Interviewer: The target is a DUF2513 domain-containing protein from Vibrionaceae.

Target sequence: MNNIQKFDELVAMLLAHLYENFPRRTEIDAFEFLGIDYEHHSFLEDNEGYEEYANKCQEVDFLLDTALWLIDSGFLYGKIENEVAGFYTSKKCIDITLSPKGLELLKLVPSSLEVSQNLGDKLVDTINQGAKDAGSKLVSEALTKFGSVNQLMNLFGNLGG

Starting minibinder sequence: SLEEYNKNINDIAFAAQEAKAHLEYRKKNPGPYSLSLDSEIKALKRFIKQLKEYQKEAPELLEKINKALAYVEDVLKQIEEFQ

Predicted starting complex, target first:
């Protein structure tokens, strides 16, 4: 799976979770959110799972970068915690929720044939069914469409000035 | 106790491996705006200090301590060179 496809999947999972919990500000533990068990696999203990765990840690880091991109792009409120305290790594999204821009994205209706279901409702259903690939495709389409509208608005704004 | 030293040495090695994984992620995903490695750097420097004290306090574990120390120092060097 390439980086953009993985990004779209993680965005779908994050947005579904935050839409389902809106307007409550939540804390997301990145290991817990990805279903990654905290397994002690050091090379000092002859750890056969070391390489597998290291790859899972990179997925955790990718989730945090994805969440940071959503915050910096104005879709989410919140902040990212990446700290090593004592001997333990803490990788979390803190006080995170949808911004007005994020909520606007999720209230878009992806199809005129669907009765009263917006993107947010569709993502919650899709992700809760485990259909991450379908969720990824929904996000890819929505962000492309949202970006095109924003580009056009920015162009007219600049020219109008 | 030697059991506590042994556990702490294992925990240090594990945390250093996690820092290495973050560095490897950063290498594969270059960009000026990814999450900082500052916390990892601070932790690795703390671990080096702790392991050097362990050399004096638990010489029975010296081989394991030196192995962990070499690894932690190498990871820190790699992170600092990356920055």
């Amino acid at each position: 799976m390439n980086n953009i496809q993985k990004f779209d999947e993680l965005v779908a999972m994050l947005l579904a979770h935050l839409y389902e919990n809106f307007p409550r500000r939540t804390e997301i533990d990145a290991f817990e959110f990805l279903g990654i068990d905290y397994e002690h696999h050091s090379f000092l203990e002859d750890n056969e799972g070391y390489e597998e765990y290291a790859n899972k840690c990179q997925e955790v880091d990718f989730l945090l970068d994805t969440a940071l991109w959503l915050i910096d792009s104005g879709f989410l409120y919140g902040k990212i915690e990446n700290e090593v305290a004592g001997f333990y790594t803490s990788k979390k999204c803190i006080d995170i929720t949808l911004s007005p821009k994020g909520l606007e994205l999720l209230k878009l209706v992806p199809s005129s044939l669907e009765v009263s279901q917006n993107l947010g409702d569709k993502l919650v259903d899709t992700i809760n069914q485990g259909a991450k690939d379908a969720g990824s495709k929904l996000v890819s389409e929505a962000l492309t469409k949202f970006g095109s509208v924003n580009q056009l608005m920015n162009l007219f704004g600049n020219l109008g000035g | 106790s030697l059991e506590e030293y042994n556990k702490n040495i294992n925990d240090i090695a594990f945390a250093a491996q996690e820092a290495k994984a973050h560095l490897e992620y950063r290498k594969k995903n270059p960009g000026p705006y990814s999450l900082s490695l500052d916390s990892e750097i601070k932790a690795l420097k703390r671990f080096i200090k702790q392991l050097k004290e362990y050399q004096k306090e638990a010489p029975e574990l010296l081989e394991k301590i030196n192995k962990a120390l070499a690894y932690v120092e190498d990871v820190l060097k790699q992170i600092e060179e990356f920055q």

Designer: All the structures here are computed, so every effect on binding is a prediction rather than a measurement.

Interviewer: The first variant is L35I, in a binder loop. The leucine rests against the target's L64, L68 and I80, and its backbone hydrogen-bonds to D65. What happens?

Designer: Predicted binding is stronger, and L35I becomes the running best. The isoleucine keeps the target's L64 and I80 and adds N82, giving up L68 and the bond to D65. Its branch near the backbone may fit this largely hydrophobic patch better.

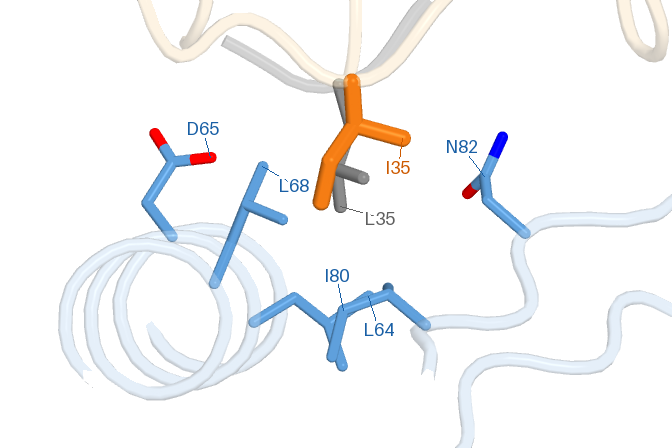
Binder L35I near target L64, D65, L68, I80 and N82, with the old side chain gray, the new one orange and target residues blue. The close-ups each come from a single predicted structure, whose polar contacts are dashed; some don't hold up in repeat predictions, and the text doesn't count them.

Interviewer: What about A43S, in the binder's second helix, where alanine sits against the target's V84?

Designer: It ranks lower. The serine only grazes the target's A85 and G86, and the binder shifts, losing contacts with D61 and Q58. A hydroxyl is probably a poor replacement for a methyl nestled against valine.

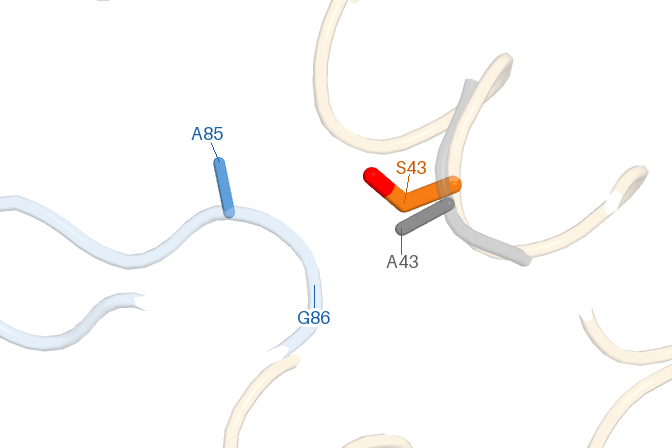
Binder A43S with target A85 and G86, the old binder overlaid on the new pose.

Interviewer: In the binder's first helix, E18 lies against the target's Y53 and hydrogen-bonds to it and to T89. How does E18D fare?

Designer: It is predicted to bind worse. Aspartate keeps both bonds, but the binder's S36 and E40 lose theirs to the target's N82. The shorter side chain may satisfy its partners at the cost of fit elsewhere.

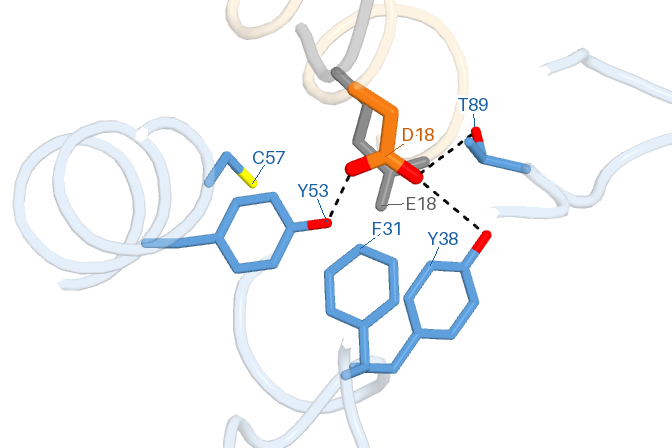
Binder E18D among target F31, Y38, Y53, C57 and T89.

Interviewer: The binder's F47, in the second helix, packs against the target's F87. What does F47E do?

Designer: That comes out behind in the prediction. Glutamate hardly reaches the target's G86 and F87, the binder moves, and its N8 also leaves F87. A charged group likely cannot replace the contact between aromatic rings.

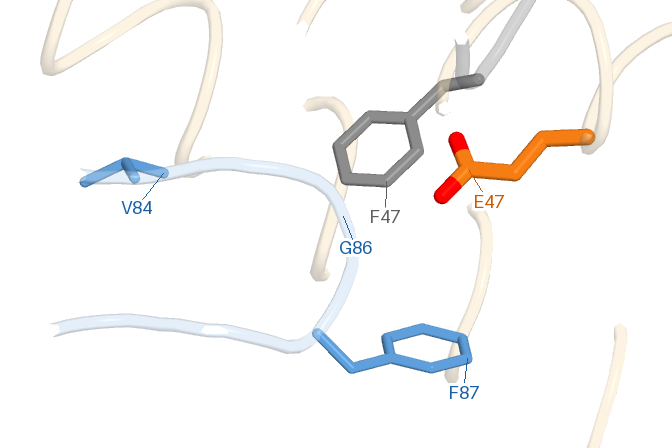
Binder F47E beside target V84, G86 and F87.

Interviewer: In the running best, R26 on the binder's first helix forms a salt bridge with the target's D65. And with R26K?

Designer: Predicted binding is essentially unchanged, so arginine stays. Lysine finds no lasting partner, while the backbone of the binder's I35 gains a bond to D65. The salt bridge appears dispensable, or is compensated for.

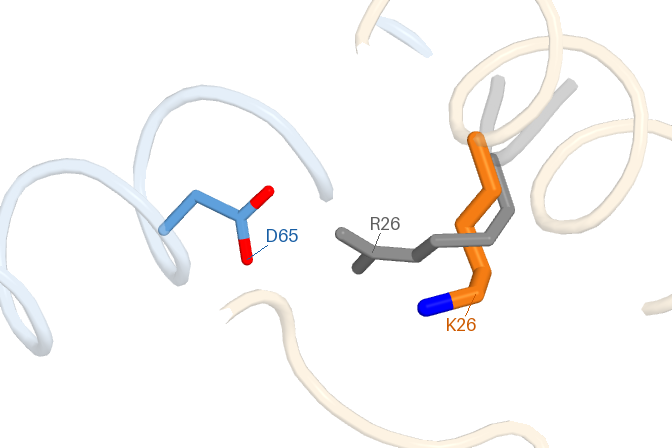
Binder R26K with target D65.

Interviewer: S39, in the binder's second helix, touches the target's E83 and hydrogen-bonds to the backbone of V84. How about S39I?

Designer: Predicted binding is far weaker. Isoleucine merely brushes the target's A85, and the binder settles into a different position. It has no hydroxyl to make the bond, and is probably too bulky so close to the target's strand.

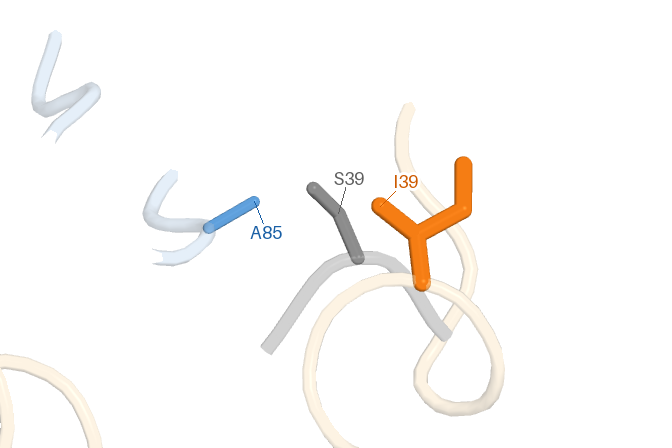
Binder S39I with target A85, the old binder overlaid on the new pose.

Interviewer: Back to the binder's F47 and its contact with the target's F87. What comes of F47M?

Designer: It ranks far lower, and the modeled placement is too uncertain to describe contacts. Since methionine and glutamate both fall short, I infer that this position favors the flat, rigid ring, and that hydrophobicity alone is not enough.

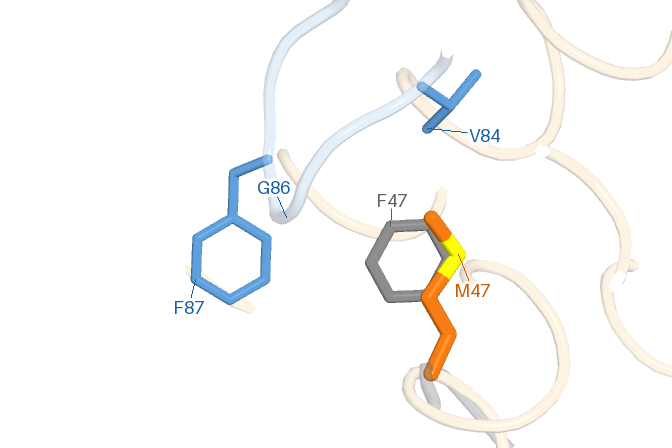
Binder F47M near target V84, G86 and F87.

Interviewer: E24, on the binder's first helix, only skims the target's Q58. What is the effect of E24S?

Designer: It is predicted to diminish binding sharply. Serine skims Q58 too, so the local contact doesn't explain it. Farther off, the binder's S36 and E40 lose their bonds to the target's N82. Serine favors helices less than glutamate does, which could contribute.

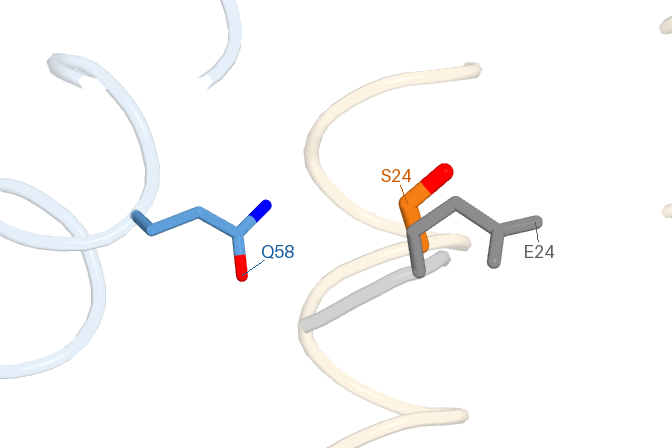
Binder E24S with target Q58.

Interviewer: The binder's D11, also in the first helix, lies against the target's F87. What does D11N give?

Designer: Weaker predicted binding. Asparagine still touches F87, and the visible loss is distant, the bond from the binder's S36 backbone to the target's N82. The two side chains are similar in shape, so the negative charge may matter, though the contacts don't show how.

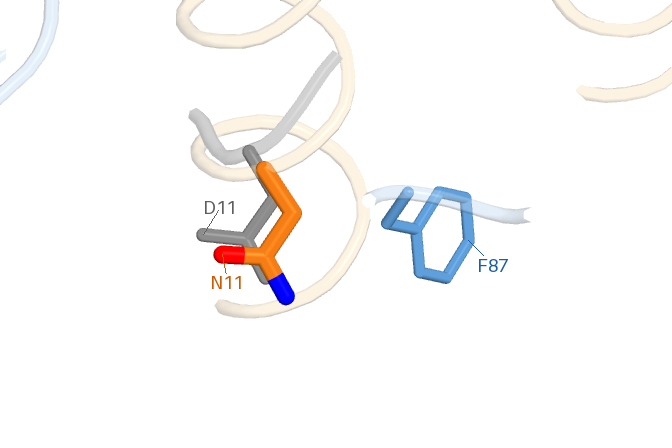
Binder D11N with target F87.

Interviewer: N8, a helical turn earlier in the binder, also touches the target's F87. And N8M?

Designer: It ranks about level with the running best and is not kept. Methionine makes the same contact with F87, suggesting that this position accepts either a polar or a nonpolar side chain.

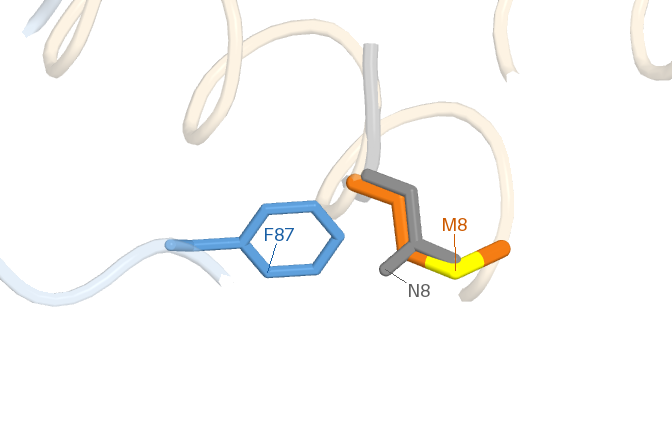
Binder N8M with target F87.

Interviewer: Its neighbor in the binder, I9, is just within reach of the target's L44. What happens with I9W?

Designer: The variant is predicted to bind much worse. Tryptophan does pack against L44, but the binder's N8 loses the target's F87, and its N10 loses E45. The large ring seems to gain its contact by disturbing the residues on either side.

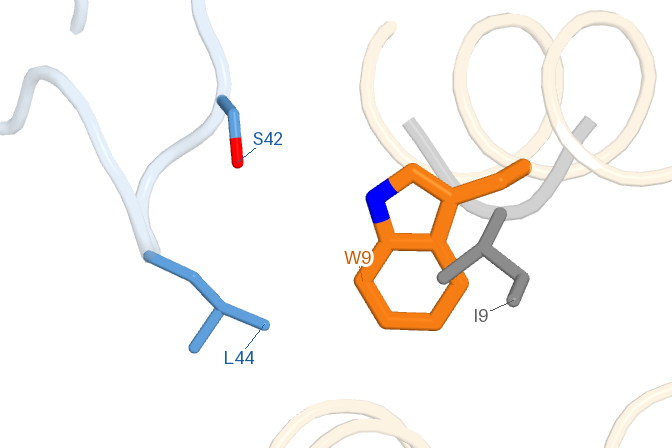
Binder I9W beside target S42 and L44.

Interviewer: In the binder's third helix, K64 rests on the target's L44. How does K64R do?

Designer: It is predicted to boost binding, and joins L35I in the running best. Arginine hydrogen-bonds to the backbone of the target's L44. The binder's N10 also trades its bond to E45 for bonds to the target's S42 side chain and the H40 and S42 backbone. Arginine's longer reach and hydrogen-bond donors may help seat this target loop.

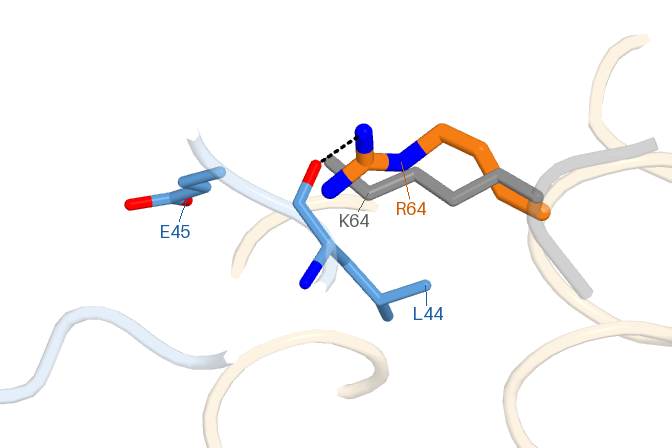
Binder K64R with target L44 and E45.

Interviewer: Y33, in the binder's loop, makes only glancing contact with the target's D65, L68 and D72. What about Y33R?

Designer: The prediction hardly moves, so tyrosine stays. Arginine lies against the target's L68 and D72 and forms a salt bridge with D72. Water may compete for those charges, leaving little net gain.

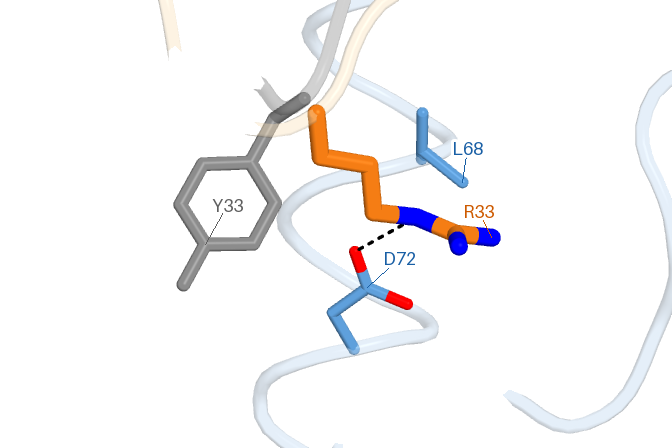
Binder Y33R with target L68 and D72.

Interviewer: Next to it, the binder's P32 has no consistent contact with the target. What does P32S do?

Designer: It comes out far behind in the prediction. Serine makes no steady contact either, yet the binder's H22 leaves the target's D61 for N82 and V84, and its Y25 loses Q58. Proline restricts the backbone, so it may hold the loop in a shape the interface depends on.

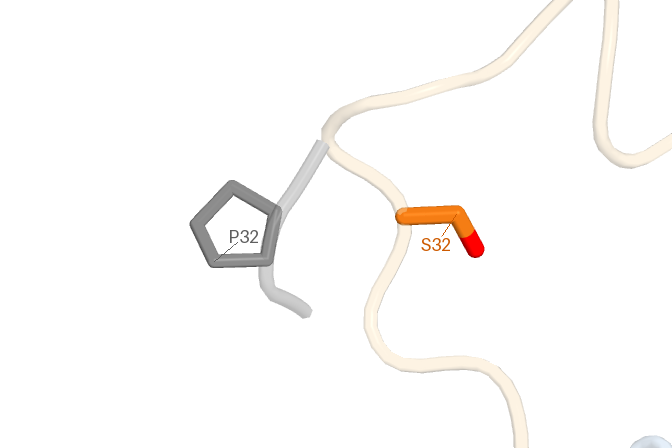
Binder P32S, the old binder overlaid on the new pose, with no target residue near enough to draw.

Interviewer: Returning to the binder's E24, with its faint touch on the target's Q58, how does E24H compare?

Designer: It ranks lower than the running best. Histidine is just as marginal at Q58, while the binder's N10 loses its bonds to the target's H40 and S42 and returns to E45. Both serine and histidine give up glutamate's charge and some helix preference. Either could matter, but the contacts don't settle it.

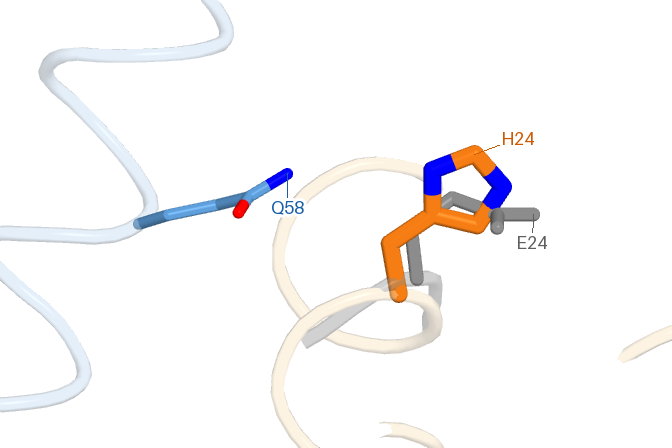
Binder E24H with target Q58.

Interviewer: A13, in the binder's first helix, sits against the target's F43 and L44. What happens with A13M?

Designer: It is predicted to bind about as well, and alanine is retained. Methionine contacts the target's S42 and L44. The binder's N10 loses some bonds, while its D11 gains one to the target's H40 and its K67 pairs with E45. Those changes may roughly cancel.

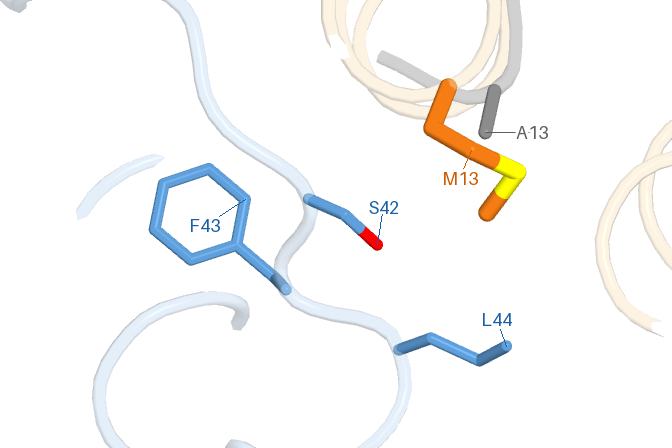
Binder A13M among target S42, F43 and L44.

Interviewer: And A13N, replacing that same alanine against the target's F43 and L44?

Designer: Predicted binding is much weaker. Asparagine holds no stable contact, the binder shifts, and its N10 loses backbone bonds to the target's H40 and S42. Because the larger methionine is tolerated, the likely trouble is polarity beside hydrophobic residues, perhaps along with asparagine's low helix preference.

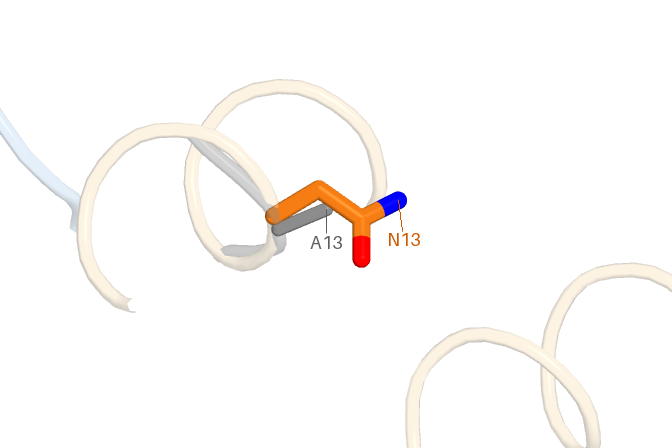
Binder A13N, the old binder overlaid on the new pose, with no target residue near enough to draw.

Interviewer: Which design is best overall?

Designer: The one carrying L35I and K64R. It ranks far higher than the starting design, and its interface is predicted with confidence.

Final sequence: SLEEYNKNINDIAFAAQEAKAHLEYRKKNPGPYSISLDSEIKALKRFIKQLKEYQKEAPELLERINKALAYVEDVLKQIEEFQ

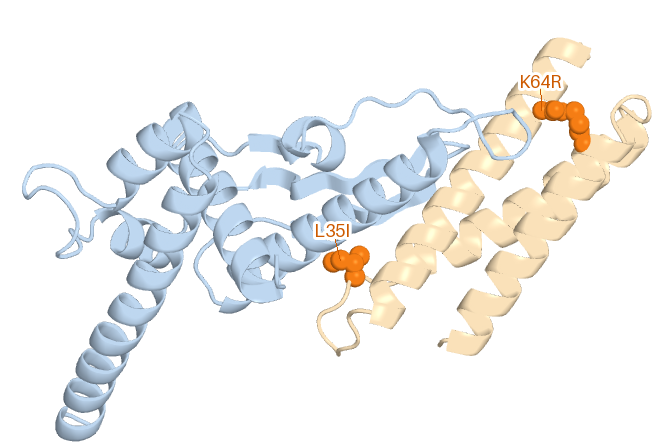
The final complex, with the target pale blue, the binder pale orange and side chains that differ from the start as orange spheres.

Interviewer: So what does this target want from a binder?

Designer: The predictions favor enclosing the target's F87 with binder residues 8, 11, 12 and 47, with phenylalanine at 47 and aspartate at 11. Along the target's strand from I80 to V84, they favor isoleucine at binder position 35 and small residues nearby: serine at 39 to bond with the backbone, and alanine at 43 against the valine.

At the target's loop from H40 to E45, they favor a nonpolar side chain at binder position 13 and arginine at 64, with the binder's N10 bonding to the loop. Glutamate is preferred at binder position 18, facing the target's Y53 and T89. The binder's F14, Q17 and Y25 also make broad contact, with the target's Y53, Y50 and D65 among their respective partners, though no variant tests them.

The predictions argue against bulk at binder positions 9 and 39, the polar replacements tried at 13, 43 and 47, and replacing P32 or E24, which matter despite scarcely meeting the target. Extra contacts alone are no guide, since a new salt bridge to the target's D72 brings no predicted gain, and added packing on its L44 comes with a large predicted loss.